# A helical minibinder against a catfish cystatin domain-containing protein

The starting design was a 63-residue minibinder, two helices joined by a loop, set against a cystatin domain-containing protein from catfish (Siluroidei). All structures and effects described here are computed predictions, and real binding may differ.

Target sequence: MKLYLILLLSVLSAVHWSHAQDVLEEEIVVRRVQPLGDWSVVNPNQEDVQQAAQKAVERFNVKSKAKKLFKLVEITSAQTKVTNVINYRINAIIGKTKCLKTEPQDLDSCVMAKKQLRCKFDVEYNPRNEEYTVEMSCNKKST

Starting design: HNPQAQAALEELRRDIRWFLAASKVLLRRAADQGPISPQELREIQQAFEEFFREFLREAEQQQ

Co-folded model of the target and the binder:
């Protein structure tokens, strides 16, 4: 193993150690510090979350029995976890468009219909082969 | 010319790709929580990429 790799891993370990020490004194007040390799809440706007959500909607459109395309409306929350793959848990709202699935055009230009679904997406991204795996559960938005 | 060495190098490239992607996610979490800045995050990630590019180049030359 090259010396630079050891030094870089040492920096990552030191960042984790310093962060853990800072939080220990406040653990009683706010919340427990989560290990870096566990689920963590992340900004829904970050690029990888956005890409995972778009891939999930693309997969929804492939598997859906609906005749119209659905489009990502909003990501309400996102979490990531690093294992042998990059895991995402995404809560999102998707909306039916007036565009037919058989006439795929610029989805961004599609006029929105009224129907929306609240979805949970479990997305796995494998950087080794650049593959996404998506599990989804969607329900009508009640309000 | 060694097919076994080429297969081993390709597997190493795939594992490095995973490591770089995983480190990007973990370093972004650390930067968002405050121990490092977004600028420092980019510099660390770039240093990883340069190190592994040189490492693979050296390994291929030793075949």
């Amino acid at each position: 193993m090259k010396l630079y790799l050891i030094l870089l891993l040492s920096v990552l370990s030191a960042v984790h150690w310093s962060h853990a020490q800072d939080v220990l004194e406040e653990e009683i007040v706010v919340r427990r510090v989560q290990p870096l390799g566990d689920w963590s809440v992340v900004n829904p706007n970050q690029e990888d979350v956005q890409q995972a959500a778009q891939k999930a909607v693309e997969r929804f459109n492939v598997k859906s029995k609906a005749k119209k395309l659905f489009k990502l409306v909003e990501i309400t929350s996102a979490q990531t976890k690093v294992t042998n793959v990059i895991n995402y848990r995404i809560n999102a709202i998707i909306g039916k468009t007036k565009c037919l699935k058989t006439e795929p055009q610029d989805l961004d230009s599609c006029v929105m219909a009224k129907k929306q679904l609240r979805c949970k997406f479990d997305v796995e991204y494998n950087p080794r082969n650049e593959e996404y795996t998506v599990e989804m559960s969607c329900n009508k938005k009640s309000t | 010319h060694n097919p076994q060495a080429q297969a081993a190098l390709e597997e190493l490239r795939r594992d490095i790709r995973w490591f770089l992607a995983a480190s990007k996610v973990l370093l972004r979490r650390a930067a968002d929580q405050g121990p490092i800045s977004p600028q420092e995050l980019r510099e660390i990630q770039q240093a990883f990429e340069e190190f592994f590019r040189e490492f693979l180049r050296e390994a291929e030359q030793q075949q």

Helix 1 supplied most of the interface. Its Arg14, Asp15, Arg17 and Ala21 met the target's Pro127–Arg128 loop, while Trp18 reached from there to the backbone of target Thr83 and Asn84. Binder Val25 and Leu26 covered a hydrophobic patch of target Leu36, Val82 and Ile86. Binder Arg28 rested against target Gln46, and Arg29 hydrogen-bonded to the target loop spanning Pro35 to Ser40. Binder Phe19, with Phe48 and Phe52 from helix 2, lay against leucines near the target's N-terminus.

## The N-terminal leucines and the Arg128 and Asn84 loops

The Phe48Asp mutant was predicted to bind about as tightly as the starting design and was not kept. The ring had lain against target Leu12, whereas the aspartate, in a shifted pose, hydrogen-bonded to target His16. The new polar contact may have offset the lost hydrophobic one.

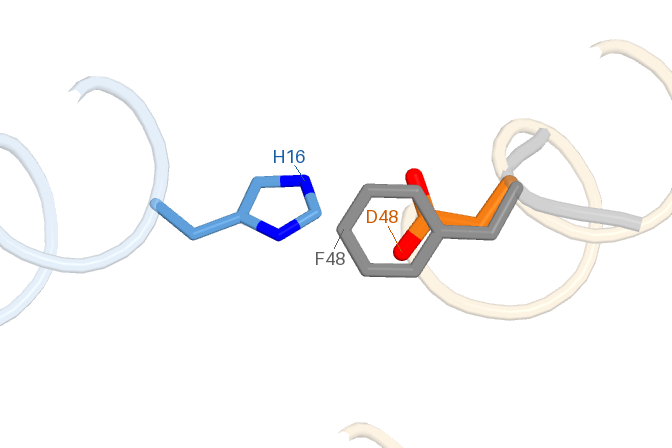
Phe48Asp near target His16, with the old binder overlaid on the new pose, the old side chain gray, the new one orange and the target residue blue. Only one of the repeated predictions is pictured each time, with dashes for its possible hydrogen bonds; the discussion ignores those that don't recur across predictions.

Arg14Lys was predicted to bind more tightly and became the best design so far. Lysine still lay against target Arg128, close to a like charge, but the binder moved, its Glu11 gained a salt bridge to that arginine, and Trp18 lost contact with it. The benefit may have come from this new charge pair more than from the lysine's own contact.

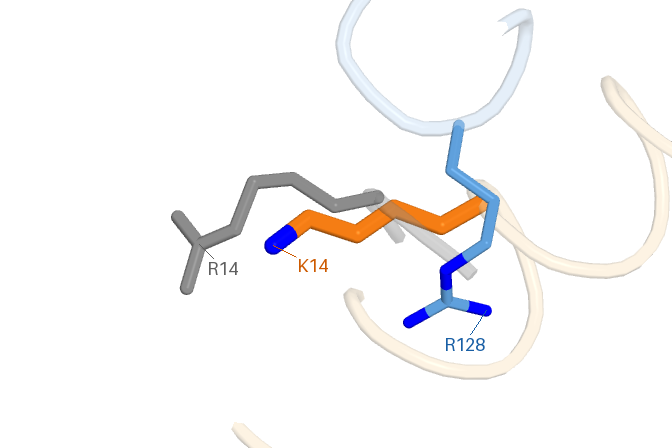
Arg14Lys beside target Arg128.

With Trp18Gln, predicted binding was weaker, so tryptophan stayed. It had hydrogen-bonded to the backbone of target Thr83 and Asn84 while resting against Asn84 and Pro127. Glutamine kept the Asn84 bond but leaned on target Arg128 in an altered pose, and binder Arg29 lost a hydrogen bond to target Thr80. A small amide apparently could not replace the broad indole surface.

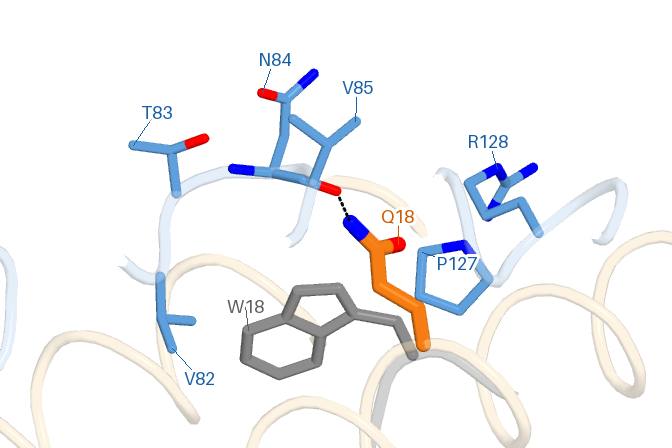
Trp18Gln among target Thr83, Asn84, Pro127 and Arg128.

Leu12Met left predicted binding essentially unchanged and was set aside. The pose shifted, but neither side chain at this helix 1 position made a lasting contact with the target.

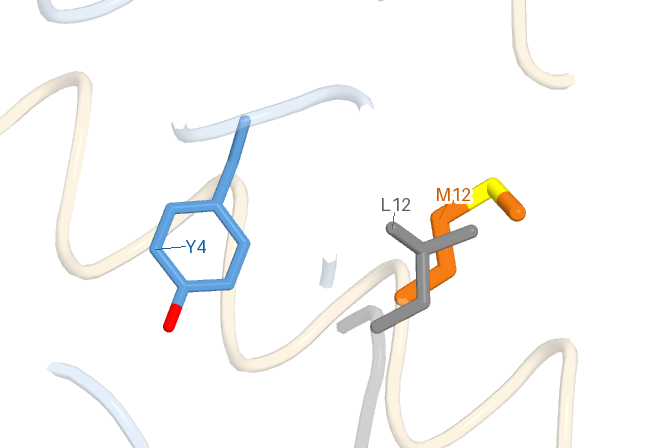
Leu12Met with target Tyr4.

## The Ser40 loop and the face of helix 1

Arg29Gln+Phe55Val was predicted to bind more tightly, and both mutations joined Lys14 in the best design so far. Gln29 gave up the arginine's hydrogen bonds to the backbone of target Leu36, Asp38 and Thr80, while keeping contact with Ser40 and a hydrogen bond to the Thr80 side chain. Position 55, on helix 2, had no persistent target contact before or after. The contacts did not explain the gain, and neither mutation was tested alone.

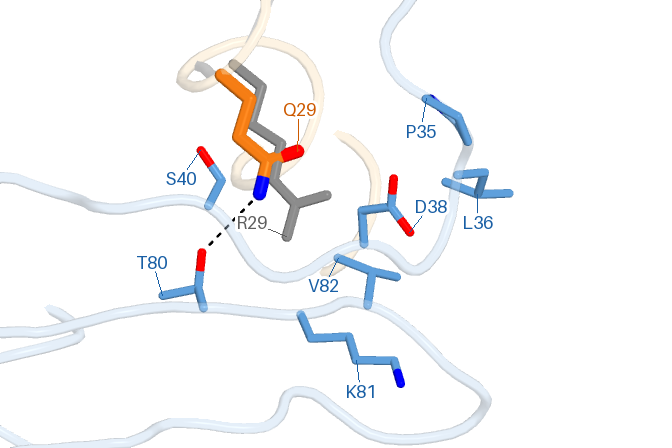
Arg29Gln with target Leu36, Asp38, Ser40 and Thr80.

The Lys14Tyr+Leu26Met mutant was predicted to bind far more weakly and was dropped. Tyrosine remained against target Arg128, but methionine only grazed target Leu36 and Val82, where leucine had been well seated. As the pose changed, the binder lost Glu11's salt bridge, Arg17's hydrogen bond to the target Pro127 backbone and Gln29's contact with target Ser40. Poorer charge pairing or looser hydrophobic packing could each have contributed.

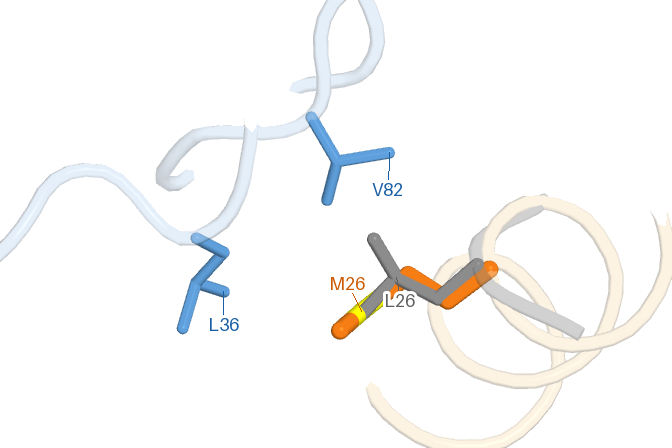
Leu26Met beside target Leu36 and Val82.

Trp18Leu weakened predicted binding relative to the best design so far. In a shifted pose, leucine touched target Pro127 and Arg128 but made no hydrogen bonds to the Thr83–Asn84 backbone, and binder Gln29 lost its bond to target Thr80. Hydrophobicity alone seemed insufficient here.

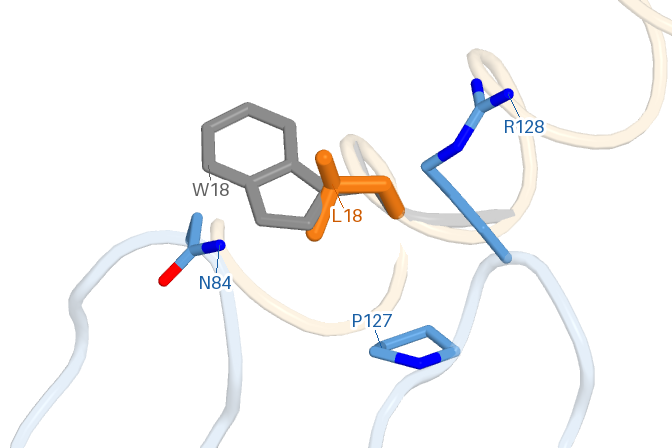
Trp18Leu near target Asn84, Pro127 and Arg128, with the old binder overlaid on the new pose.

For Trp18His, the prediction was also weaker binding. Histidine kept the hydrogen bond to target Asn84 and the contact with Pro127, and it also touched Arg128, but the Thr83 bond and the packing against Asn84 were gone. The binder moved, and Gln29 traded target Thr80 for the backbone of Gly37 and Asp38. Glutamine, leucine and histidine all failed to pack against Asn84, suggesting that tryptophan's size helped it span both loops.

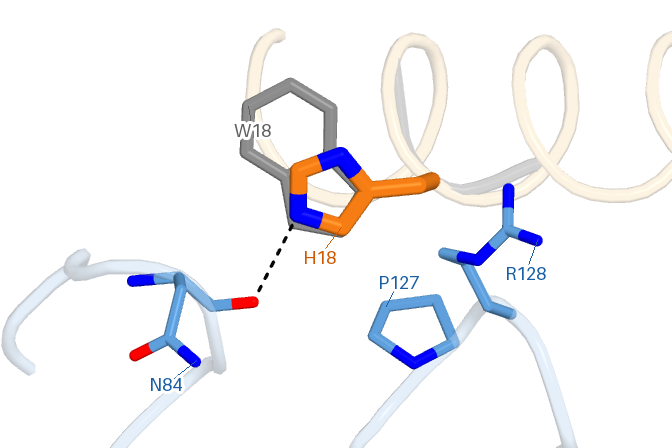
Trp18His near target Asn84, Pro127 and Arg128, with the old binder superimposed on the new pose.

Gln4Glu+Ala22Lys was predicted to bind more weakly and was not retained. Binder position 4, early in helix 1, had no stable target contact in either form. Ala22 had only brushed target Val82 and Ile86, whereas lysine pressed against Val82 and hydrogen-bonded to the Thr83 backbone. Binder Trp18 lost its own Thr83 bond and its Asn84 packing, so the long lysine may have competed with it, although the two mutations were not separated.

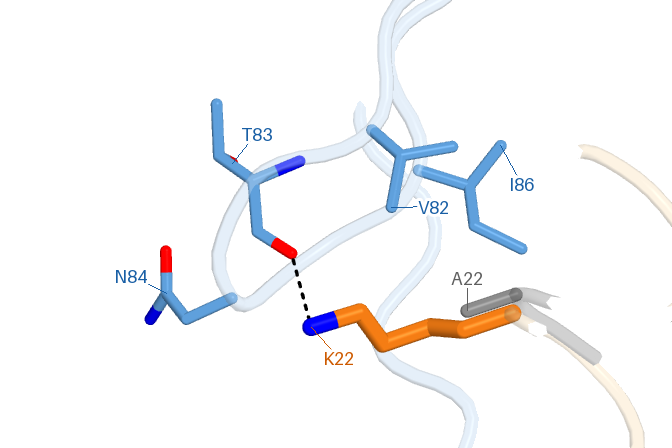
Ala22Lys among target Val82, Thr83, Asn84 and Ile86.

Gln33Asp made no clear difference to predicted binding, and glutamine stayed. At this end of helix 1, a glancing contact with target Ser40 gave way to one with target Arg32 as the pose shifted. Despite the opposite charges, no salt bridge formed.

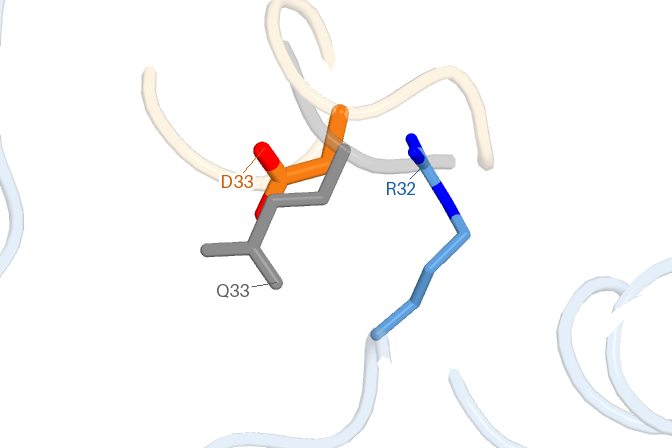
Gln33Asp near target Arg32, with the old binder overlaid on the new pose.

The Glu11Arg+Ala22Gly mutant was predicted to bind more weakly than the best design so far. Reversing the charge at position 11 removed the salt bridge to target Arg128. Glycine, like alanine, scarcely reached target Val82 and Ile86, and binder Leu26 lost contact with target Leu36. The missing salt bridge, glycine's tendency to loosen helices, or both may have been responsible.

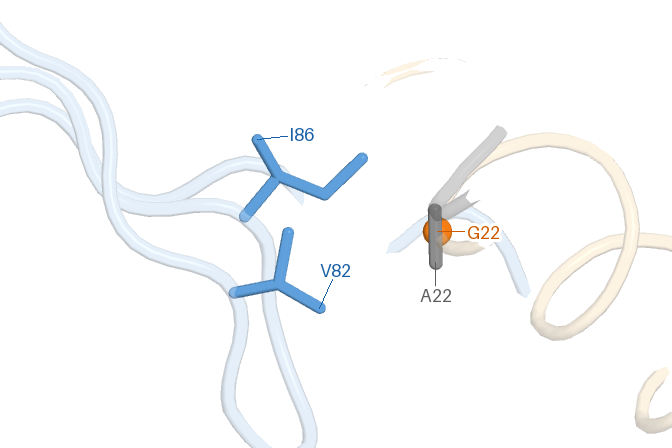
Ala22Gly beside target Val82 and Ile86.

## The binder's loop and the Leu36 patch

Pro35Leu, in the binder's connecting loop, was predicted to bind far more tightly and was carried forward. Neither residue held a contact with the target, but the pose changed. Binder Gln29 exchanged its hydrogen bond to target Thr80 for bonds to the Gly37 and Asp38 backbone, and binder Ala30 settled against target Leu36. Removing the rigid proline may have let the end of helix 1 seat better. The Gln29 exchange was probably not the whole reason, since it had also appeared with Trp18His.

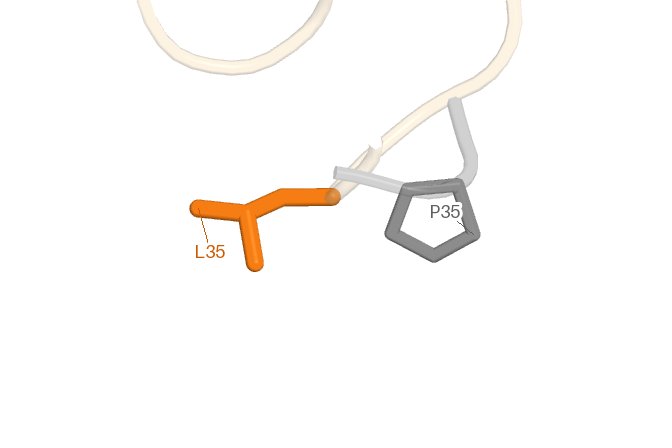
Pro35Leu, with the old binder overlaid on the new pose and no target residue near enough to be shown.

Leu26Val was predicted to bind about as tightly as the new best design so far and was not adopted. The shorter side chain kept target Leu36 but lost Val82, suggesting some tolerance in size for a branched hydrophobic residue here.

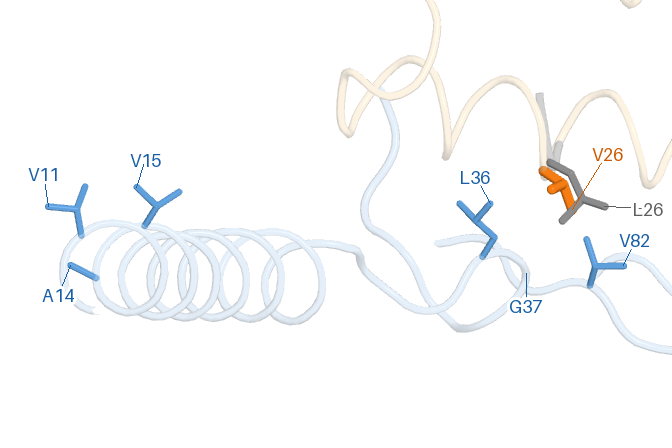
Leu26Val with target residues including Val15, Leu36 and Val82.

## Positions along both helices

With Lys14Trp, the design was predicted to bind far more weakly, so lysine stayed. Tryptophan lay against target Arg128 and removed the like-charge pairing, but binder Glu11 lost its salt bridge and Arg17 lost contact with target Glu130. The same bridge had disappeared in the mutant containing Tyr14, suggesting that a bulky ring here interfered with it.

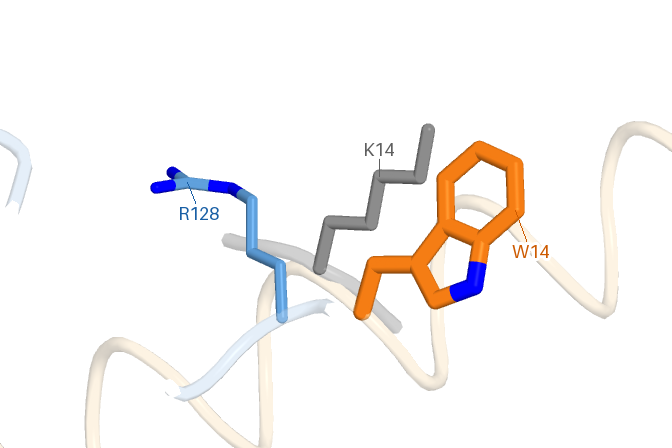
Lys14Trp beside target Arg128.

Ala47Glu had little effect on predicted binding and was left out. This helix 2 position did not steadily engage the target with either residue, so the added charge had no partner there.

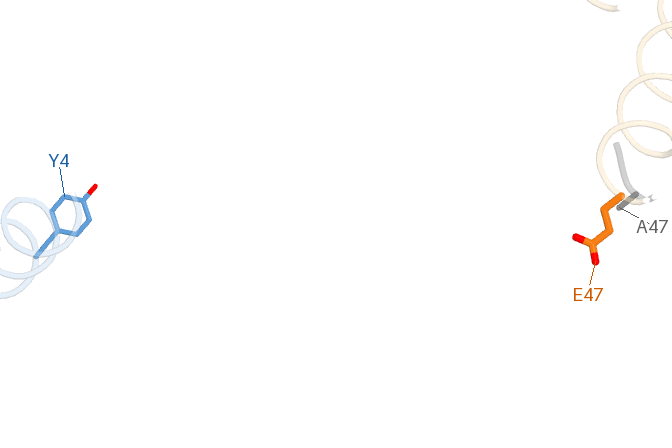
Ala47Glu with target Tyr4.

Ala22Pro gave far weaker predicted binding and was rejected. Proline made firmer contact with target Val82 than alanine had, but binder Trp18 lost its hydrogen bond to the target Asn84 backbone and came against Arg128. Lacking a backbone amide hydrogen, proline probably distorted helix 1 one turn from the tryptophan.

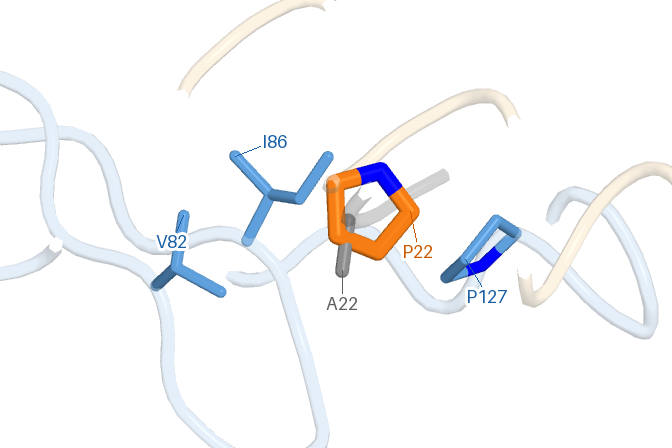
Ala22Pro near target Val82, Ile86 and Pro127.

## The interface as a whole

The best design overall was Arg14Lys+Arg29Gln+Pro35Leu+Phe55Val. It was predicted to bind far more tightly than the starting design, with a confidently modelled interface.

Final design: HNPQAQAALEELRKDIRWFLAASKVLLRQAADQGLISPQELREIQQAFEEFFREVLREAEQQQ

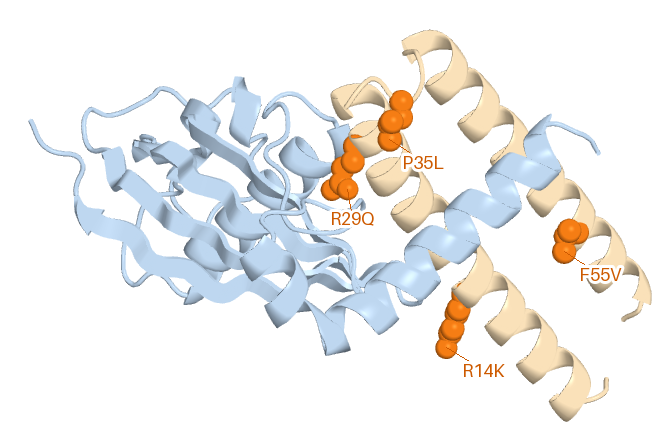
The final complex, with the target pale blue, the binder pale orange and the side chains that differ from the start as orange spheres.

The predictions favored a binder whose first helix carried the interface. Trp18 bridged the target's Asn84 and Pro127 loops and outperformed every replacement tried. Acidic residues at binder positions 11 and 15 paired with target Arg128, with lysine preferred at 14 and Arg17 bonding to that loop's backbone. Hydrophobic residues at 25, 26 and 30 covered target Leu36, Val82 and Ile86, with leucine or valine acceptable at 26. Binder Gln29 bonded to the target Gly37–Asp38 backbone, and Arg28 paired with target Asp48. Binder Phe19 and Phe48 met the target's N-terminal helix, although Phe48 was replaceable in the starting design.

Away from direct contact, the predictions favored leucine over proline at binder position 35 and were indifferent to the changes tried at 12 and 47. They disfavored a bulky aromatic at 14, smaller residues at 18 and proline at 22. Alanine remained the safest choice at 22, though lysine and glycine there, like arginine at 11 and methionine at 26, were seen only in double mutants.